# Designing a minibinder against a WH1 domain

How does a small protein grip a surface where aromatic rings lie among polar groups and positive charges? Covering a ring is usually favorable, but a polar group stripped of water needs a new partner. This is the problem posed by a site, built largely from strands, on a WH1 domain-containing protein from jawed vertebrates (Gnathostomata).

Target sequence: IESSICQARATVMIYDDGNKKWLPAGAGPQAFSRVQIYHNPTNNAFRIVGRKMQTDQQVVINCPIVRGLKYNQATANFHQWRDARQVWGLNFGSKEDAALFASGMAHALEVLNSMADAGKYVFGSRLEQQRLEQQERERQEQEQQEREKQERERLERERQAAAGQEAL

Starting binder, 74 residues: MANITITISESDISDELLEEIIERALEEMKEEGKTSAAINIFYDSDGDDDDDWWVNYFLGEDDTDIYGEKFTLN

Co-folded model of the target and the binder:
Amino acid sequence: IESSICQARATVMIYDDGNKKWLPAGAGPQAFSRVQIYHNPTNNAFRIVGRKMQTDQQVVINCPIVRGLKYNQATANFHQWRDARQVWGLNFGSKEDAALFASGMAHALEVLNSMADAGKYVFGSRLEQQRLEQQERERQEQEQQEREKQERERLERERQAAAGQEAL
Amino acid sequence: MANITITISESDISDELLEEIIERALEEMKEEGKTSAAINIFYDSDGDDDDDWWVNYFLGEDDTDIYGEKFTLN
């Protein structure tokens, strides 16, 4: 079962080299995502998963963290890295979220580096792994739906509170 | 009056490259009608022989307009 080791709010971005512009990941207008680092303790795999905080819950990033990934804290609020296909960016909503996520990335990379030193890489049976992931994914989806419902209700209250303050 | 804030993570950038970056920022600000920009310059090496300088331009006070360039010096 994968577990979240940190979460932060950021706009997930992809660099468009053709136009020299950072574009929001996913379809639709730019929006904050809840970005999490998931850890699978069975094989010490880590991945970055980001879902928009809007109604559609679109997954805009699902990026494995690999050994040797260079995580660039370009500014206090904007971090970037590259994988084999694209250059990813996270435009955090606060310096606190950015620092929290950077600490999670540093931890994940430290674990992955120490696994390389030990020469261990546990890779279970593909078929058994798929069955276990399906069961755990179902459970995680239930928990994520509840968490996303809570986050949407909180965000809606914040928007309504802001609109009420303007109305005064 | 234009307001530009520059953040450099490495101190090895040449004056020539820095001047080019500032001129590009002023051009982009003029084209987009912005009076402020934040510029982020850092060295992004993948462990290869390439020297990759990244420049990110955050135009205006919102960070919705972000431009980026990659400079390879070698």

All structures and effects on binding described here are computed, not measured. Each step makes substitutions in the current lead, the best binder so far.

## Step 1: Glutamine in place of Asp63

What happens when a binder loop trades an acid for a longer, neutral amide?

Result: Predicted binding is improved, and Gln63 is carried forward. Asp63 makes a backbone hydrogen bond to target Asn91, whereas glutamine only grazes that residue, so the contacts do not explain the gain.

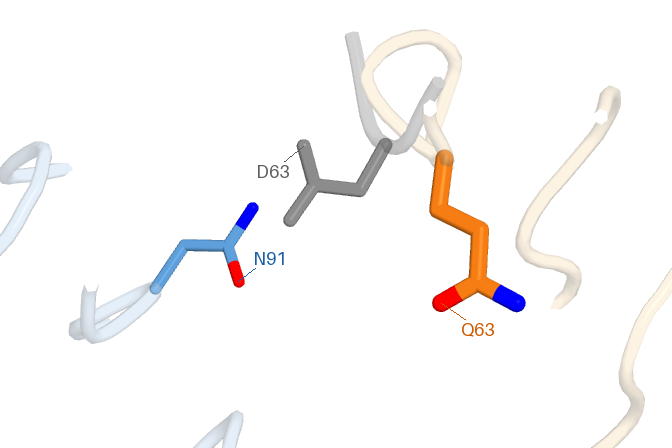
Glutamine in place of Asp63 near target Asn91, with the old side chain gray, the new one orange and the target blue. In every panel, a dashed line is a polar contact in that particular model; the text counts only contacts that most of the models share.

## Step 2: Leucine in place of Phe42, lysine in place of Tyr43, methionine in place of Phe58

How do the binder's second and third strands respond to nonaromatic replacements?

Result: The variant ranks far worse and cannot be placed reliably. In the current lead, Phe42 rests against target Asn72, Ala74 and Gln80, Phe58 covers target Thr75 and Phe78, and Tyr43 has no lasting contact. No single substitution can be blamed.

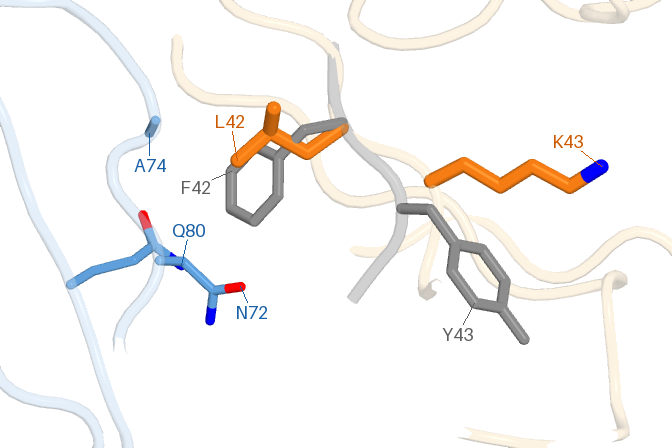
Leucine in place of Phe42 and lysine in place of Tyr43, overlaid on the earlier pose with target Asn72, Ala74 and Gln80.

## Step 3: Tryptophan in place of Phe42, tyrosine in place of Asp44, lysine in place of Tyr67, glutamine in place of Glu69

What follows from redistributing rings and charges across two strands and a loop?

Result: Predicted binding is greatly reduced, with no dependable arrangement. Besides Phe42's packing, the substitutions may disturb Asp44's salt bridge to target Arg82 and Tyr67's contact with target Lys21. Glu69 only brushes target Tyr15.

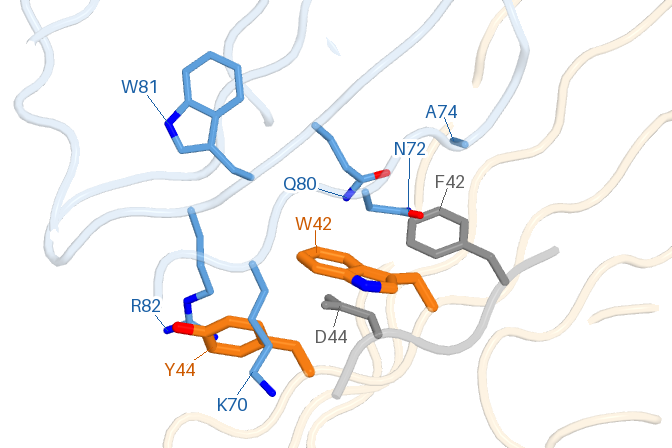
Tryptophan in place of Phe42 and tyrosine in place of Asp44, with target Lys70, Asn72, Gln80 and Arg82.

## Step 4: Histidine in place of Asp44, glutamate in place of Phe58, aspartate in place of Glu69

What if the binder's acids are rearranged?

Result: The modelled interface deteriorates sharply, leaving the binder's position uncertain. A charge facing target Phe78 could be costly, as could losing the Asp44 salt bridge.

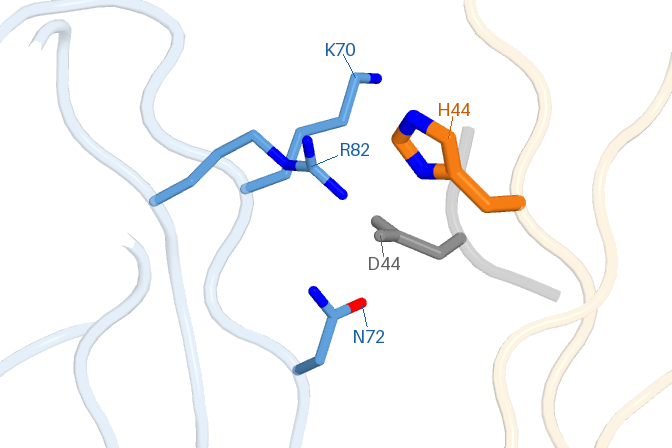
Histidine in place of Asp44, overlaid on the earlier pose with target Lys70, Asn72 and Arg82.

## Step 5: Tyrosine in place of Phe58, histidine in place of Gln63, valine in place of Gly68

How does extra bulk on two strands, with a new ring in the loop, fare?

Result: This design ranks far worse and has no trustworthy placement. Gly68 hydrogen-bonds through its backbone to target Tyr15 and Lys20. Branched valine might crowd that pairing, although its effect is not isolated.

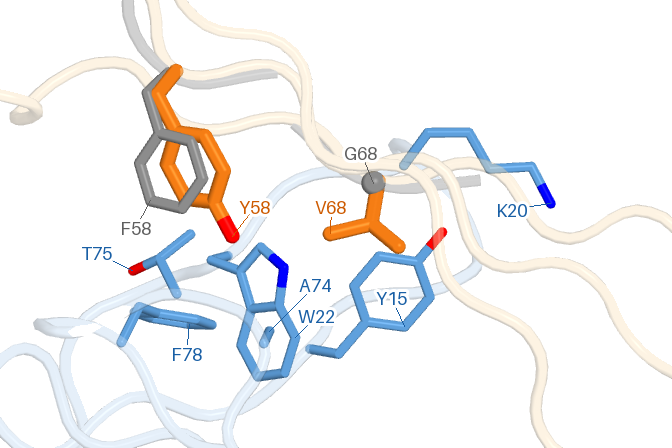
Tyrosine in place of Phe58 and valine in place of Gly68, overlaid on the earlier pose with target Tyr15, Lys20, Thr75 and Phe78.

## Step 6: Isoleucine in place of Lys70

What does swapping a positive charge for hydrocarbon do on the binder's fourth strand?

Result: Predicted binding is reduced. Binder Lys70 sits near the like charge of target Arg82, while isoleucine leans on target Tyr15. Contacts with target Asn72 and Lys70 appear elsewhere, but binder Asn40, Phe42 and Trp54 lose packing against target Thr75, Gln80 and Tyr15, respectively. Those losses may outweigh the relief from repulsion.

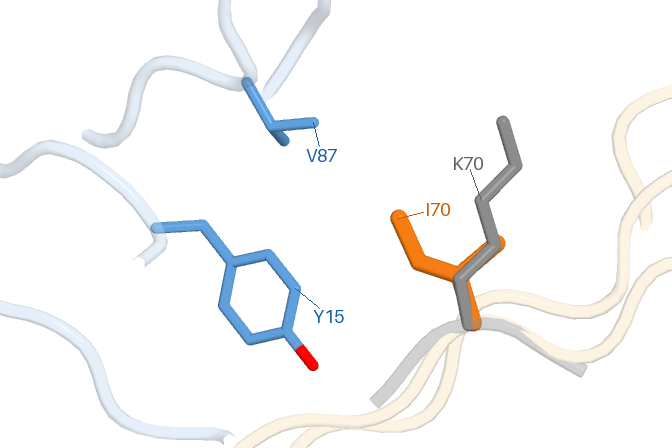
Isoleucine in place of Lys70 beside target Tyr15 and Val87, with the old binder superimposed.

## Step 7: Tyrosine in place of Asn56

What if a small amide on the third strand becomes a ring?

Result: The variant ranks far worse, with no clear binding mode. Asn56 hydrogen-bonds to target Trp22 and Gln80, a geometry that bulky tyrosine probably cannot reproduce.

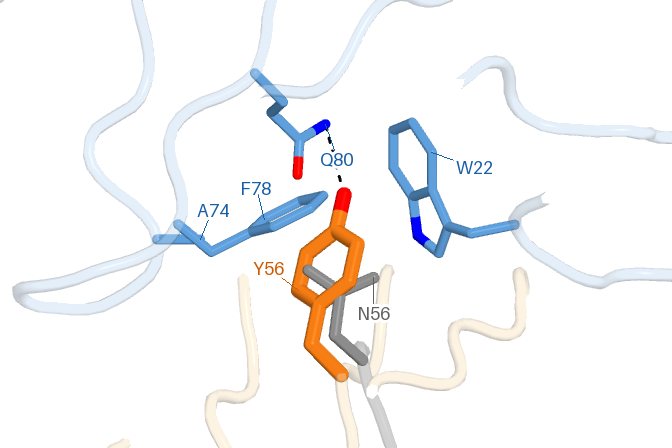
Tyrosine in place of Asn56, with target Trp22, Ala74, Phe78 and Gln80.

## Step 8: Tyrosine in place of each of Phe42, Asn56 and Asp65

How do tyrosines on three strands behave together?

Result: Predicted binding is much reduced, and the complex is poorly defined. Asp65 scarcely reaches target Lys21, and Tyr56 alone produces a large drop, so we learn little about the other two substitutions.

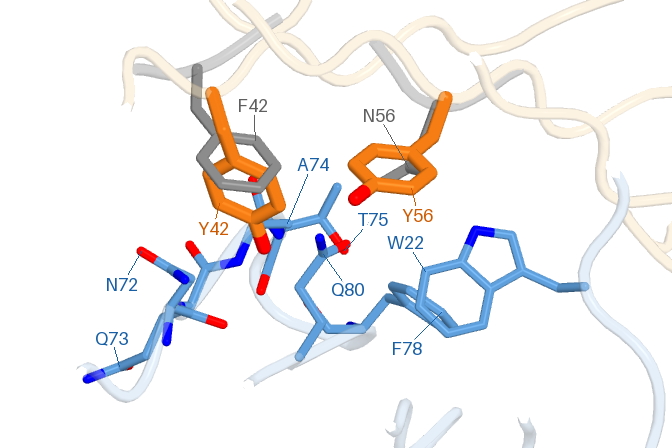
Tyrosine in place of Asn56 and Phe42, overlaid on the earlier pose with target Trp22, Asn72, Phe78 and Gln80.

## Step 9: Arginine in place of Tyr67

What comes of exchanging a fourth-strand ring for a positive charge?

Result: The modelled interface deteriorates badly, and no reliable arrangement emerges. Tyr67 lies against target Lys21, which arginine would plausibly repel.

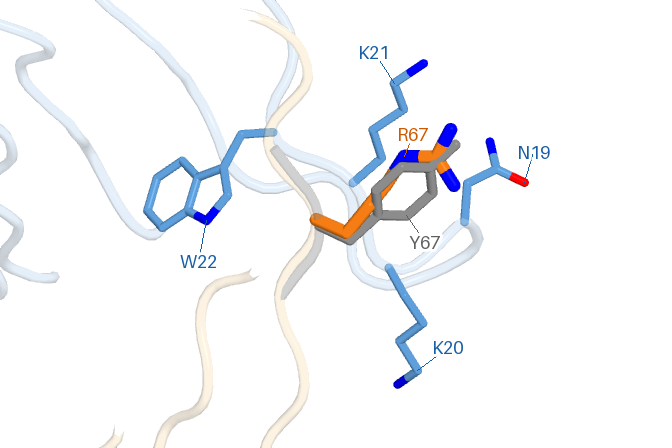
Arginine in place of Tyr67, overlaid on the earlier pose with target Asn19, Lys20, Lys21 and Trp22.

## Step 10: Glutamate in place of Phe42

And exchanging a second-strand ring for a negative charge?

Result: The design ranks far worse, its placement unresolved. Covering target Asn72, Ala74 and Gln80 as phenylalanine does would probably strip water from the carboxylate without adequate compensation.

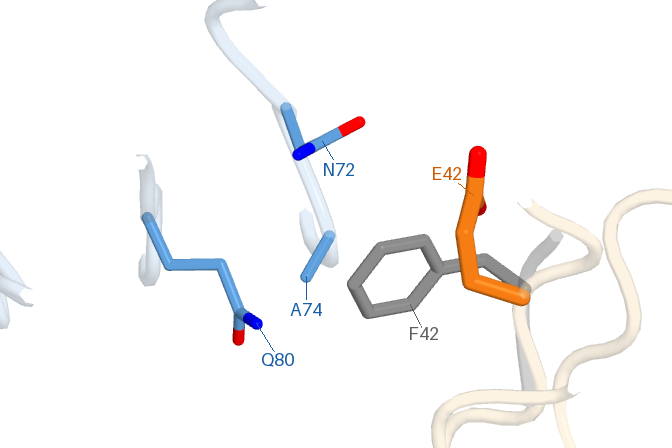
Glutamate in place of Phe42, overlaid on the earlier pose with target Asn72, Ala74 and Gln80.

## Step 11: Serine in place of Asn40

What does a smaller polar residue do on the same strand?

Result: The modelled interface improves, giving a new current lead. Serine keeps asparagine's packing against target Ala74 and the hydrogen bond to its backbone, but gives up target Thr75. Binder Tyr43 gains a backbone hydrogen bond to target Lys70, perhaps because the strand settles differently.

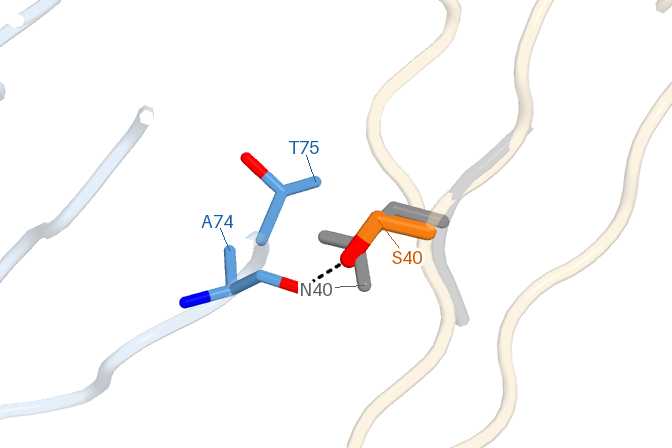
Serine in place of Asn40, with target Ala74 and Thr75.

## Step 12: Proline in place of Phe42

How does this strand respond to a constrained backbone?

Result: Predicted binding falls steeply, with no convincing complex. Proline lacks the amide hydrogen used in strand pairing, so it may distort the sheet as well as forfeit phenylalanine's packing.

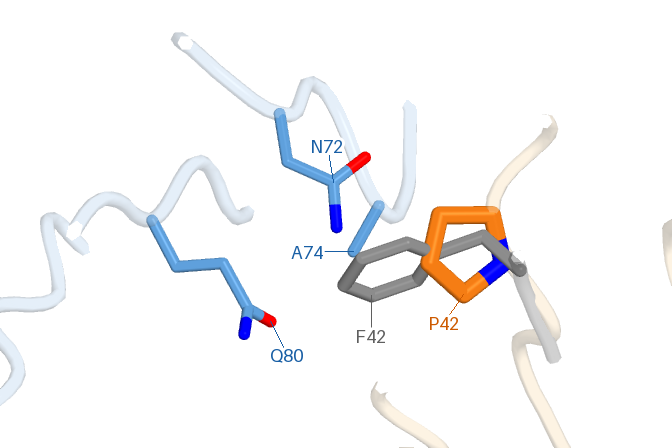
Proline in place of Phe42, with target Asn72, Ala74 and Gln80.

## Step 13: Aspartate in place of Glu10, methionine in place of Phe42, alanine in place of Gly68

What do a shorter loop acid, a flexible nonpolar chain and an added methyl do together?

Result: The variant ranks better, and all three substitutions are kept. Methionine preserves phenylalanine's contacts with target Asn72, Ala74 and Gln80. Alanine retains glycine's backbone hydrogen bonds and adds packing against target Tyr15, while binder position 10 makes no steady contact either way. The binder also shifts, and the credit cannot be divided.

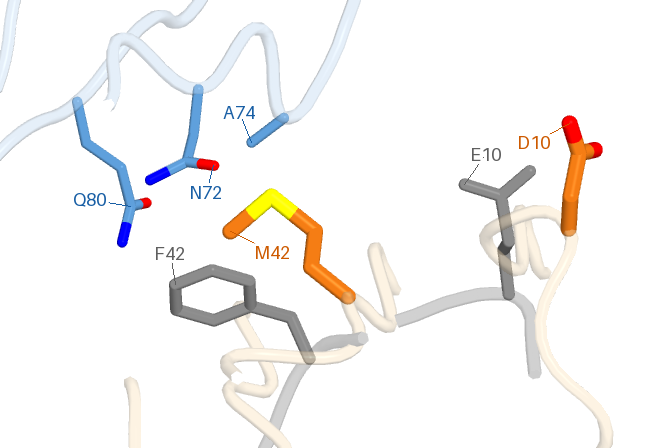
Methionine in place of Phe42 and aspartate in place of Glu10, with target Asn72, Ala74 and Gln80.

## Step 14: Leucine in place of Phe58

What if a third-strand residue stays hydrophobic but is no longer aromatic?

Result: Predicted binding is greatly reduced. Leucine still meets target Thr75 and Phe78, and binder Gln63 gains a backbone hydrogen bond to target Asn91, so the contacts leave the drop unexplained. Phenylalanine's broad, flat face may matter.

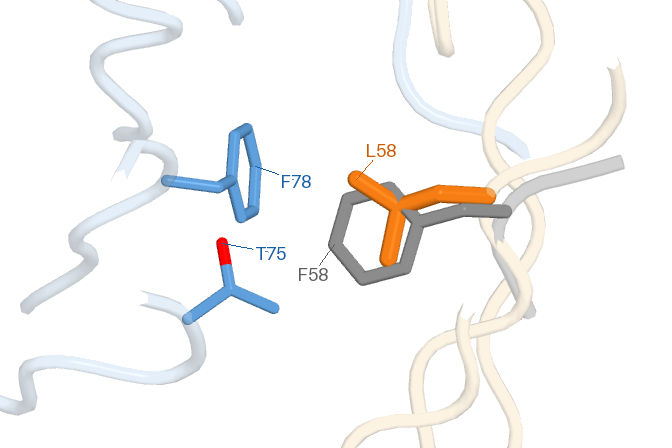
Leucine in place of Phe58, with target Thr75 and Phe78.

## Step 15: Leucine in place of Tyr43, proline in place of Ser45, valine in place of Trp53, phenylalanine in place of Glu69

How do nonpolar replacements across three strands and a loop fare?

Result: The modelled interface improves, and all four enter the current lead. Ser45 skims target Lys70, whereas proline makes a backbone hydrogen bond to target Asn72. Phe69 packs against target Lys20, replacing glutamate's glancing contact with target Tyr15. Binder positions 43 and 53 have no stable contacts before or after, and Asp44 loses its salt bridge to target Arg82. Any of the four could contribute.

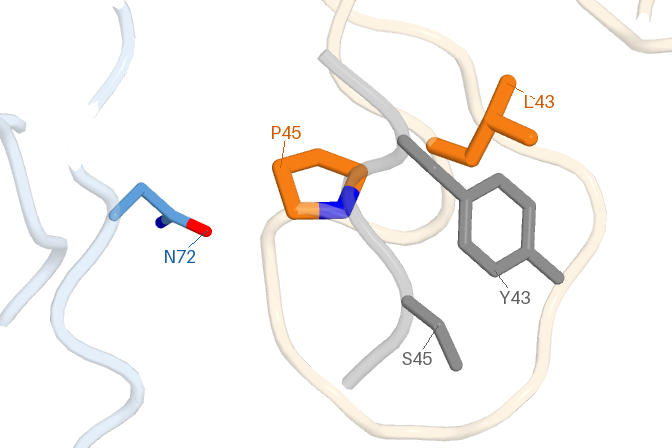
Proline in place of Ser45 and leucine in place of Tyr43, with target Asn72 and the old binder superimposed.

## Step 16: Leucine in place of Phe58, asparagine in place of Thr64, glutamate in place of Asp65

What happens when Leu58 comes with a loop amide and a longer fourth-strand acid?

Result: The design ranks far worse and cannot be positioned with confidence. In the current lead, Asp65 forms a salt bridge with target Lys21, and Thr64 has no regular target partner. Step 14 makes leucine the likely cause, though lengthening the acid may contribute.

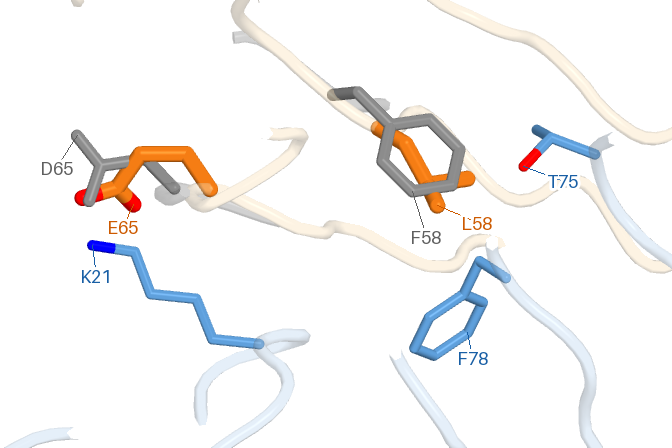
Leucine in place of Phe58 and glutamate in place of Asp65, with target Lys21, Thr75 and Phe78.

## Step 17: Asparagine in place of Asp44

What does neutralizing this loop acid do?

Result: Predicted binding is essentially unchanged, so Asp44 stays. A faint contact with target Lys70 becomes a backbone hydrogen bond. The charge seems dispensable here, consistent with its salt bridge already being gone.

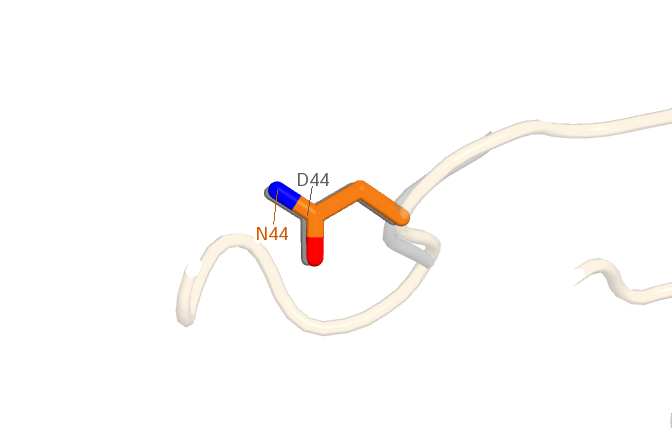
Asparagine in place of binder Asp44, with no target residue close enough to draw.

## Step 18: Aspartate in place of Phe69

How does a short acid compare with the fourth strand's new ring?

Result: The modelled interface deteriorates severely. Aspartate hardly reaches target Lys20, against which phenylalanine packs. Binder Pro45 trades its hydrogen bond to target Asn72 for packing, while Asp44 and Asp46 gain contacts with target Arg82. Covering the lysine's hydrocarbon stem appears more valuable than offering it an opposite charge.

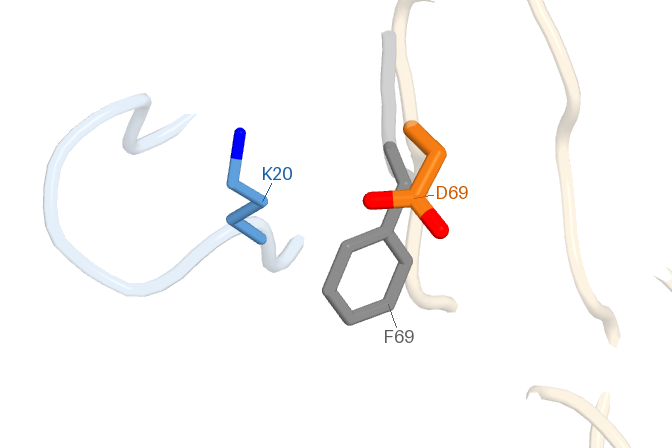
Aspartate in place of Phe69 beside target Lys20, with the old binder superimposed.

## The final design

The best design comes from step 15 and also carries the substitutions of steps 1, 11 and 13. It ranks far better than the start, with a confidently predicted interface.

Final sequence: MANITITISDSDISDELLEEIIERALEEMKEEGKTSAAISIMLDPDGDDDDDVWVNYFLGEDQTDIYAFKFTLN

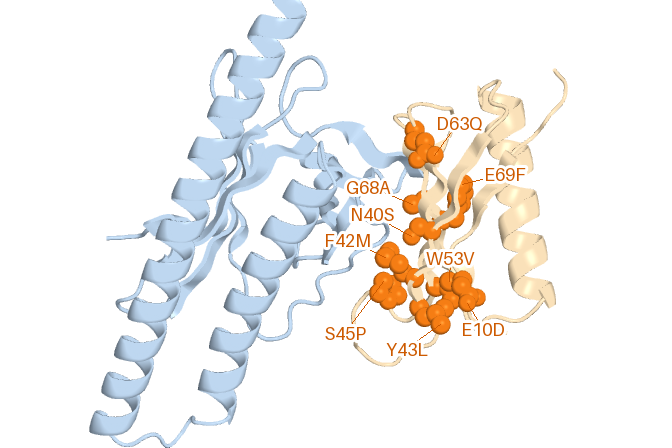
The final complex, with the target pale blue, the binder pale orange and side chains that differ from the start as orange spheres.

## What does this target want from a binder?

The predictions favor a strand that pairs with the target's backbone, binder Ile66 with target Trp22 and binder Ala68 with target Lys20. Binder rings at 67 and 69 lie against target Lys21 and Lys20. Alongside, binder Phe58 covers target Thr75 and Phe78, and the small amide of Asn56 bonds to target Trp22 and Gln80. Binder Trp54, never varied, packs against target Tyr15, Trp22, Gln80 and Val87.

On the binder's second strand, the predictions favor small, polar serine at 40 and methionine or phenylalanine at 42. Binder Asp46 and Asp65 form modelled salt bridges with target Arg82 and Lys21, though neither is tested alone.

The substitutions to avoid, each predicted to weaken binding by itself, are glutamate or proline at 42, tyrosine at 56, leucine at 58, arginine at 67, aspartate at 69 and isoleucine at 70. Despite the site's positive charges, the predictions favor keeping well-fitted packing over trading it for an acid.